# Designing a minibinder for bacteriohemerythrin

The target is bacteriohemerythrin from Hydrogenophaga.

Target sequence: MHPTHPHLPEGMRTGDERMDSTHDGFMDLMQTLRDTPPTERLPAYDALVRHTEAHFAQEEQWMAELGLPPQNCHAGQHANVLETLHEVGKRARQGDLGLIERMLDALDEWFALHVVAMDSALADALRAHAAAQSEAARARSSVLSTLP

Starting binder: DILEIYIYLMIGAHSPKGRKKLKEAIKKSKISREVKEILLEVIDEDFDPEPVINDLREILKALRKEAEYGEDMSDEEREDNIELIKRKLKRLRQ

Computed backbone of the complex, before any changes:
């Protein structure tokens, strides 16, 4: 519960508390994996996979609310990461535990760029959408208040 | 290992550090010298995987299929798989 955001760099915050909280959780799980002996990483790896699945599903739900087609570039990166996460887990269970370290290295490079470029844009779009809906709702209320 | 190439190509190649690891993984792999040479030529300092990501995914799936199932594939399947790889590699060379 505390602290809720110890590892997310300030420059990677999107301003959306829901999104930033799940990004903090992702970074915490990445650190847990790096601190775990390689032969014991599978449970923490599975936790990272589950967190990532939920995180991407939430973001894709938000994309759908914005009217984006399901097959967009942002969702495409999510699909690539999930496919790779699942295959690495499968190979790690077969004894190739060194692949988890390789996945962590790649995720470090990917996550920072993905957040700054794509997640920040999504957060901006969500704020704009909410503002537009509030304006429309206020306009409808104003019309209704002028009726007899 | 083809999966290691897949990890860096599809996920990590967005940064210079990730691209360096990608080149290392390609060099260490057991894929053919011709395919290695083309991939290493395509991956330069300014390489951006996004415009070619679907082609790269298809190439990597075909390479995995060959590496994992090559002895179990029919001659026709192997020839189709090799032709797919060659066709996609031509697009990457520019």
């Amino acid at each position: 519960m505390h602290p809720t955001h110890p590892h997310l760099p300030e420059g990677m915050r999107t301003g959306d508390e829901r999104m930033d909280s799940t990004h903090d959780g992702f970074m915490d799980l990445m650190q847990t994996l790096r601190d775990t002996p390689p032969t014991e990483r599978l449970p923490a790896y599975d936790a990272l996979v589950r967190h990532t699945e939920a995180h991407f599903a939430q973001e894709e739900q938000w994309m759908a609310e914005l009217g984006l087609p399901p097959q967009n570039c942002h969702a495409g990166q999510h699909a690539n990461v999930l496919e790779t996460l699942h295959e690495v887990g499968k190979r790690a269970r077969q004894g190739d535990l060194g692949l988890i370290e390789r996945m962590l290295d790649a995720l470090d490079e990917w996550f920072a760029l993905h957040v700054v470029a794509m997640d920040s844009a999504l957060a901006d779009a969500l704020r704009a959408h909410a503002a537009a809906q509030s304006e429309a709702a206020r306009a409808r209320s104003s019309v209704l208040s002028t009726l007899p | 290992d083809i999966l290691e190439i897949y990890i860096y190509l599809m996920i990590g190649a967005h940064s210079p550090k990730g691209r360096k690891k990608l080149k290392e993984a390609i060099k260490k792999s057991k894929i053919s010298r011709e395919v290695k040479e083309i991939l290493l030529e395509v991956i330069d300092e300014d390489f951006d995987p996004e415009p070619v990501i679907n082609d790269l995914r298809e190439i990597l799936k075909a390479l995995r299929k060959e590496a994992e199932y090559g002895e179990d594939m029919s001659d026709e399947e192997r020839e189709d798989n090799i032709e797919l790889i060659k066709r996609k590699l031509k697009r990457l060379r520019q």

All structures and binding effects here are computed estimates that no experiment has tested.

## Design 1

How does I11V+K86E compare with the starting binder, the first baseline?

Prediction: It scores far below, with no reliable binding pose. Binder I11 sits against target V81, T84, M103, A106 and W110, whereas binder K86 makes no lasting contact. The smaller valine may underfill this largely hydrophobic patch, though neither mutation is tested alone.

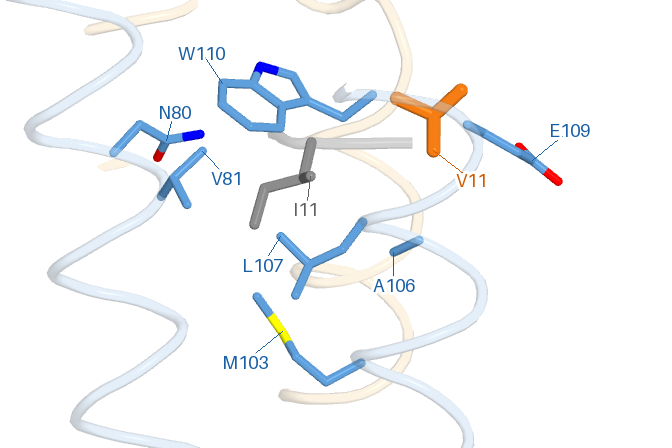
I11V near target V81, M103 and W110, with the old side chain gray, the new one orange and target residues blue. Each close-up shows one of several predicted models, with close polar atoms joined by dashes; only those that persist from model to model count as bonds in the text.

## Design 2

What does R57H+E68D do in the binder's fourth helix?

Prediction: The pair scores below the baseline, and its placement is uncertain. Binder R57 hydrogen-bonds to target N80, and binder E68 forms a salt bridge with target R91. Both replacements are shorter, so either could struggle to reach its partner.

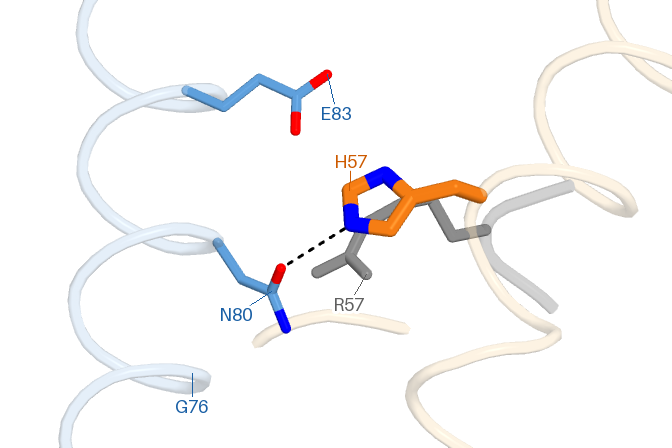
R57H near target G76, N80 and E83.

## Design 3

How does L3K fare in the first helix?

Prediction: Lysine scores below leucine and yields no dependable pose. Binder L3 rests against target E87, V88, R91 and L99. A positive charge probably sits poorly between two hydrophobic side chains and an arginine.

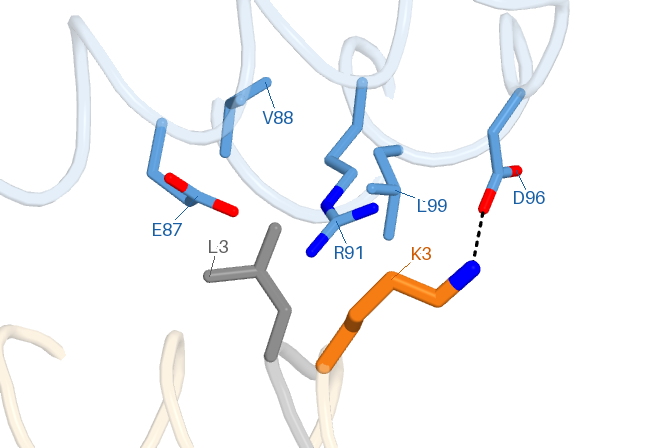
L3K among target E87, V88, R91 and L99.

## Design 4

What follows from I11M+G12V?

Prediction: This design scores below the baseline, without a convincing complex. Flexible methionine may fit the target patch around M103 and W110 less snugly than branched isoleucine. Valine could also crowd target A106 and E109, which binder G12 only grazes.

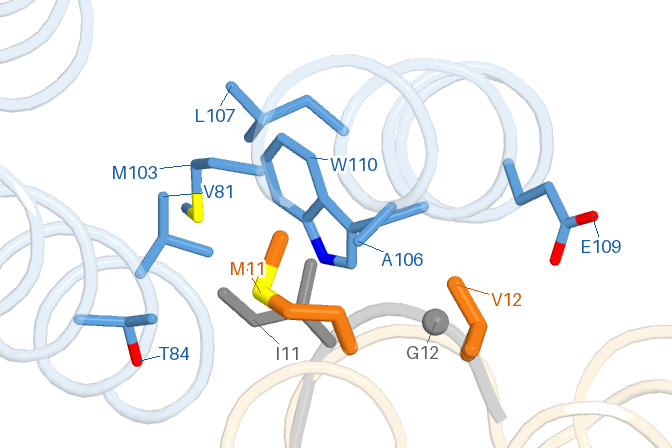
I11M+G12V near target M103, A106, E109 and W110.

## Design 5

Where does Y8H land?

Prediction: It scores below the baseline, and the docking becomes unreliable. Binder Y8, in the first helix, lies against target A106. Histidine's smaller, more polar ring may cover that methyl group less well.

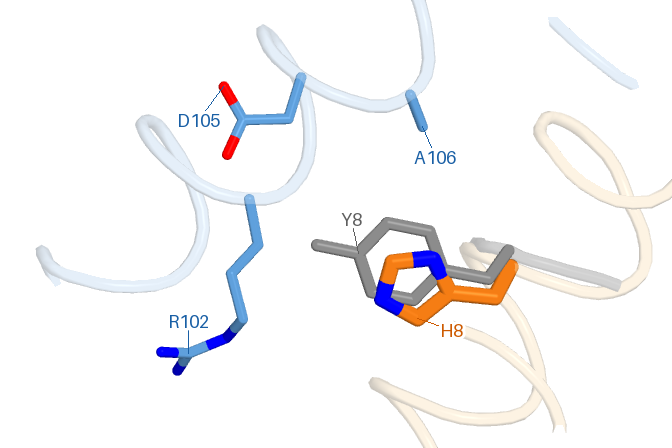
Y8H near target R102, D105 and A106.

## Design 6

How does R64L fare in the fourth helix?

Prediction: It scores above the baseline and replaces it. Binder R64 forms a salt bridge with target E87 but also lies near the positive target R91. Leucine gives up the bridge and just brushes R91, against which binder E68 now packs. Relieving the repulsion plausibly outweighs losing the ion pair.

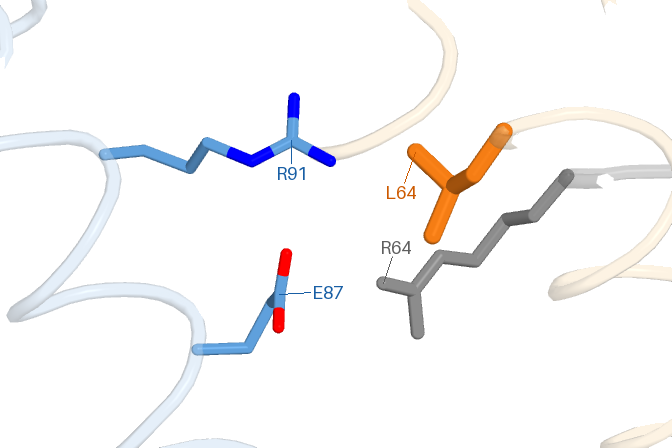
R64L beside target E87 and R91.

## Design 7

What is the effect of H14N+E50F?

Prediction: The result scores below the baseline, with no settled pose. Binder H14 lightly touches target Q77, W110 and L113, while the binder's loop residue E50 hydrogen-bonds to Q77. Phenylalanine cannot make that bond, and asparagine offers less surface than histidine, so either may contribute.

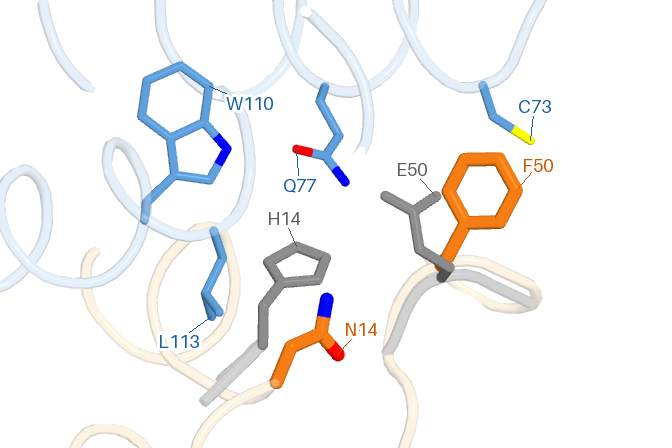
H14N+E50F overlaid on the earlier pose, near target C73, Q77, W110 and L113.

## Design 8

How does the first helix respond to E4R+I7L?

Prediction: The design scores far below the baseline and cannot be placed reliably. Binder E4 forms a salt bridge with target R102, which arginine would be expected to repel. Binder I7 nestles against target T84, V88, R102 and M103, where leucine's different branching might also fit poorly.

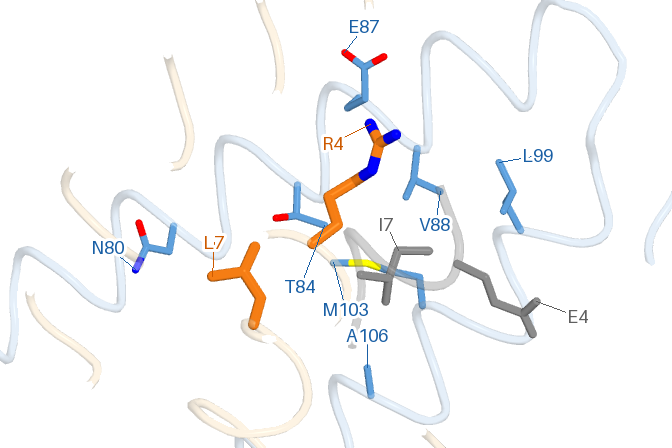
E4R+I7L overlaid on the earlier pose, near target T84, V88, L99 and M103.

## Design 9

What comes of E68D+D75E?

Prediction: Together they score above the baseline, and both carry forward. Binder D68 keeps the salt bridge to target R91 with less packing, and binder position 75 has no stable target contact either way. Target E109 trades a hydrogen bond with binder S15 for a salt bridge with binder K21. These shifts do not clearly explain the gain, but aspartate's tolerance here casts suspicion on R57H in design 2.

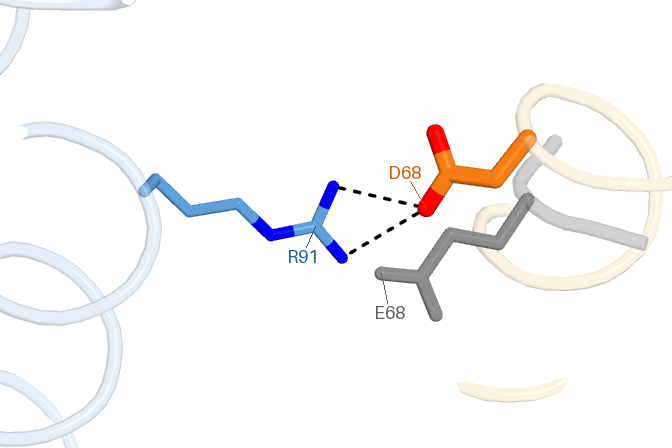
E68D beside target R91.

## Design 10

How does D68L compare?

Prediction: Leucine scores far below aspartate, leaving no trustworthy pose. It cannot form binder D68's salt bridge with target R91. Since both glutamate and aspartate make that bridge, negative charge appears to be what this position needs.

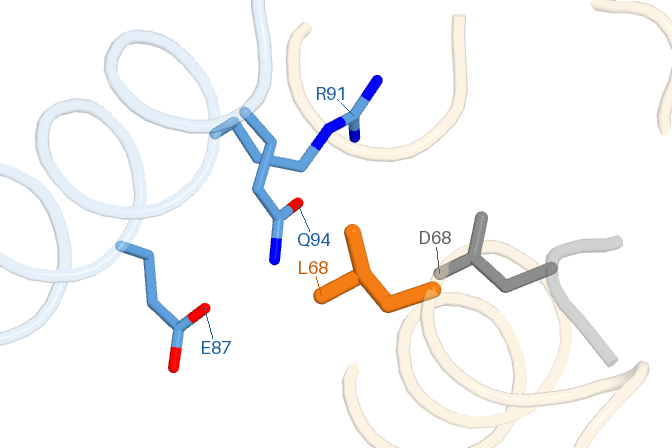
D68L near target E87, R91 and Q94.

## Design 11

What does E50N do in the binder loop?

Prediction: It scores about level with the baseline and is not kept. Binder E50 has no persistent contact in this baseline, whereas N50 hydrogen-bonds to target Q77. Binder H14 gains packing on target W110, and binder I53 on target G76 and Q77. Binder Y6 loses its hydrogen bond to target E83, perhaps offsetting those gains.

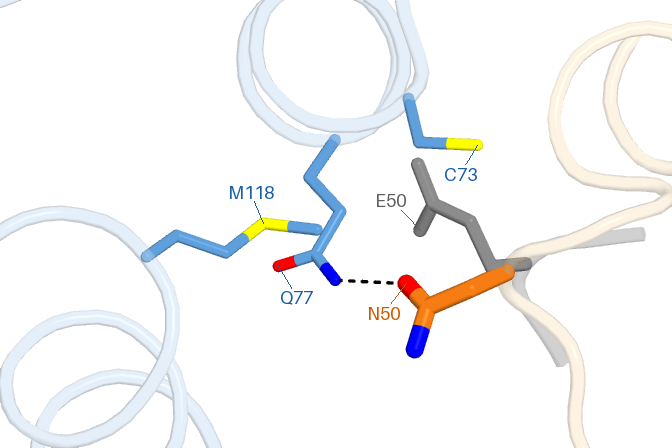
E50N near target C73, Q77 and M118, with the old binder overlaid on the new pose.

## Design 12

Where does K17Y in the second helix land?

Prediction: The two score about the same, so the baseline stays. Tyrosine, like lysine, lies against target E109. That glutamate regains its hydrogen bond with binder S15 but loses its bridge to binder K21, while binder I7 picks up target L99. The exchange seems roughly even.

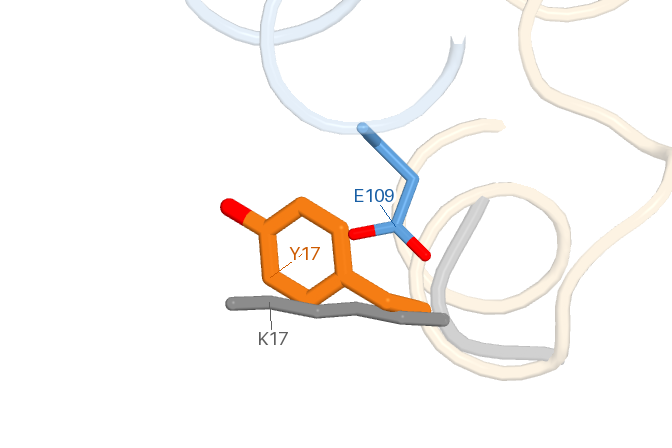
K17Y beside target E109.

## Design 13

How does I7T+R57F fare?

Prediction: This pair scores far below the baseline, and no reliable complex emerges. Threonine puts a smaller, polar side chain where binder I7 meets target T84, V88 and M103. Phenylalanine cannot reproduce binder R57's hydrogen bond to target N80 or its salt bridge with target E83. Either loss could matter.

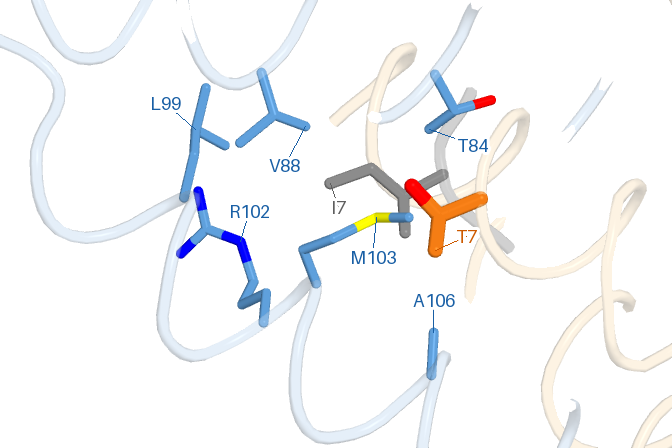
I7T near target T84, V88 and M103.

## Design 14

What follows from Y6I+K17R?

Prediction: The combination scores above the baseline and takes its place. Binder R17 adds a salt bridge to its packing on target E109, which again swaps binder K21 for S15. Binder I7 gains contact with target R102, and binder H14 with target W110. Binder I6 lacks tyrosine's hydrogen bond to target E83 and its packing on target T84 and E87. The new bridge may help, but neither mutation is isolated.

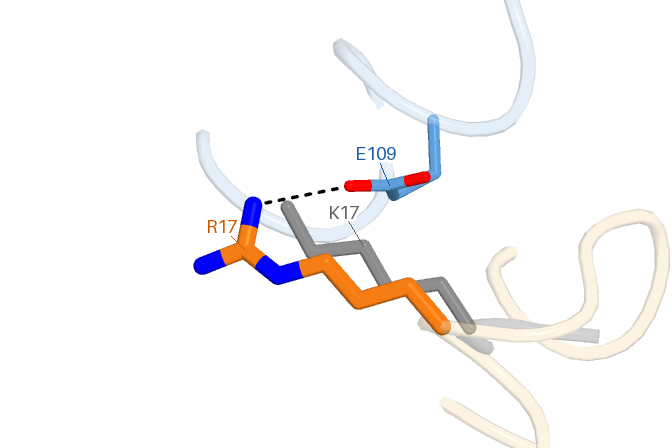
K17R beside target E109.

## Design 15

How does E50N compare on this baseline?

Prediction: Here it scores above the baseline and is kept. Binder E50 only skims target C73, Q77 and M118, while N50 packs against C73 and hydrogen-bonds to Q77. The short, neutral amide seems to suit this spot. Unlike in design 11, there is no Y6 hydrogen bond to lose, which may explain the different outcome.

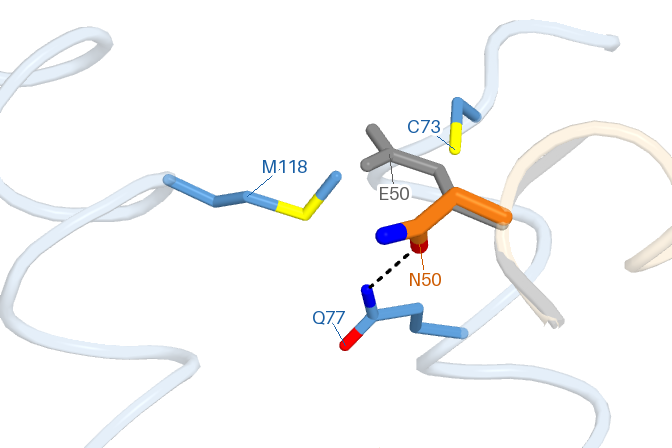
E50N near target C73, Q77 and M118.

## Design 16

What is the effect of H14Y+K61R?

Prediction: It scores far below the baseline, which stands. Binder Y14 contacts target Q77 and W110 as histidine does, and binder R61 and R57 both gain salt bridges to target E83. However, binder I7 loses target R102, binder N50 loses target C73, and binder I53 loses its backbone hydrogen bond with target N80. The bulkier side chains may shift the binder, though the contacts do not single out a cause.

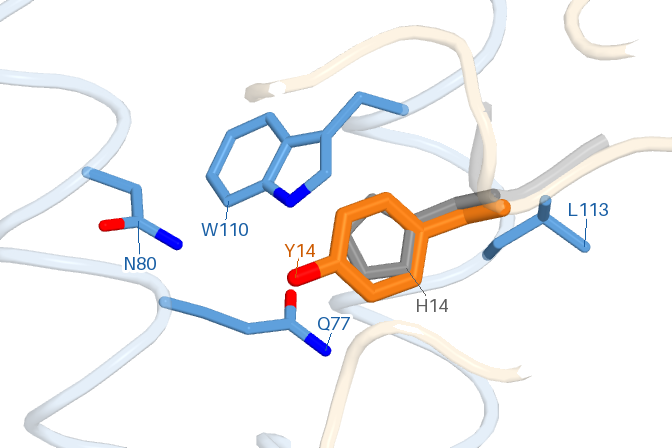
H14Y near target Q77, N80, W110 and L113.

## What the predictions favor

Design 15 is the best overall. It carries Y6I+K17R+E50N+R64L+E68D+D75E, scores far above the starting binder and has a confidently predicted interface.

Final binder: DILEIIIYLMIGAHSPRGRKKLKEAIKKSKISREVKEILLEVIDEDFDPNPVINDLREILKALLKEADYGEDMSEEEREDNIELIKRKLKRLRQ

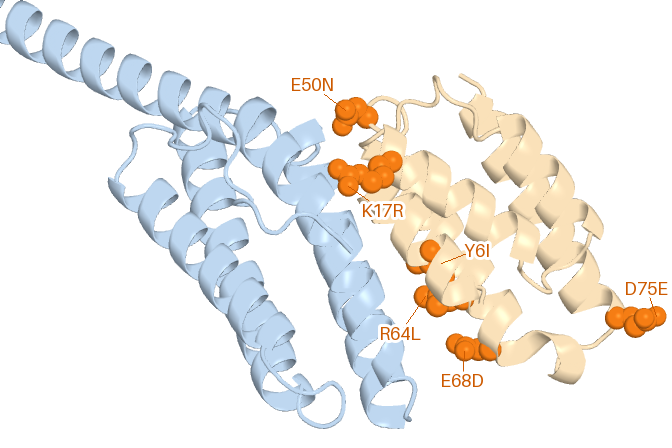
The final complex, with the target pale blue, the binder pale orange and side chains that differ from the start as orange spheres.

The predictions favor a hydrophobic face on the binder's first helix. Binder L3, I7, Y8 and I11 cover target V81, V88, L99, M103, A106 and W110. Every design altering these positions scores below its baseline, although only L3K and Y8H are tested alone.

Around that core, the models favor complementary charges: binder E4 with target R102, binder R17 with target E109, and an acid at binder position 68 with target R91. Binder N50 and R57 supply hydrogen bonds to target Q77 and N80, and binder H14 rests on target W110.

Leucine suits binder position 64, apparently because it keeps positive charge away from target R91. The changes to avoid are losing the acid at 68, making the core smaller or more polar, and adding salt bridges at the expense of existing packing.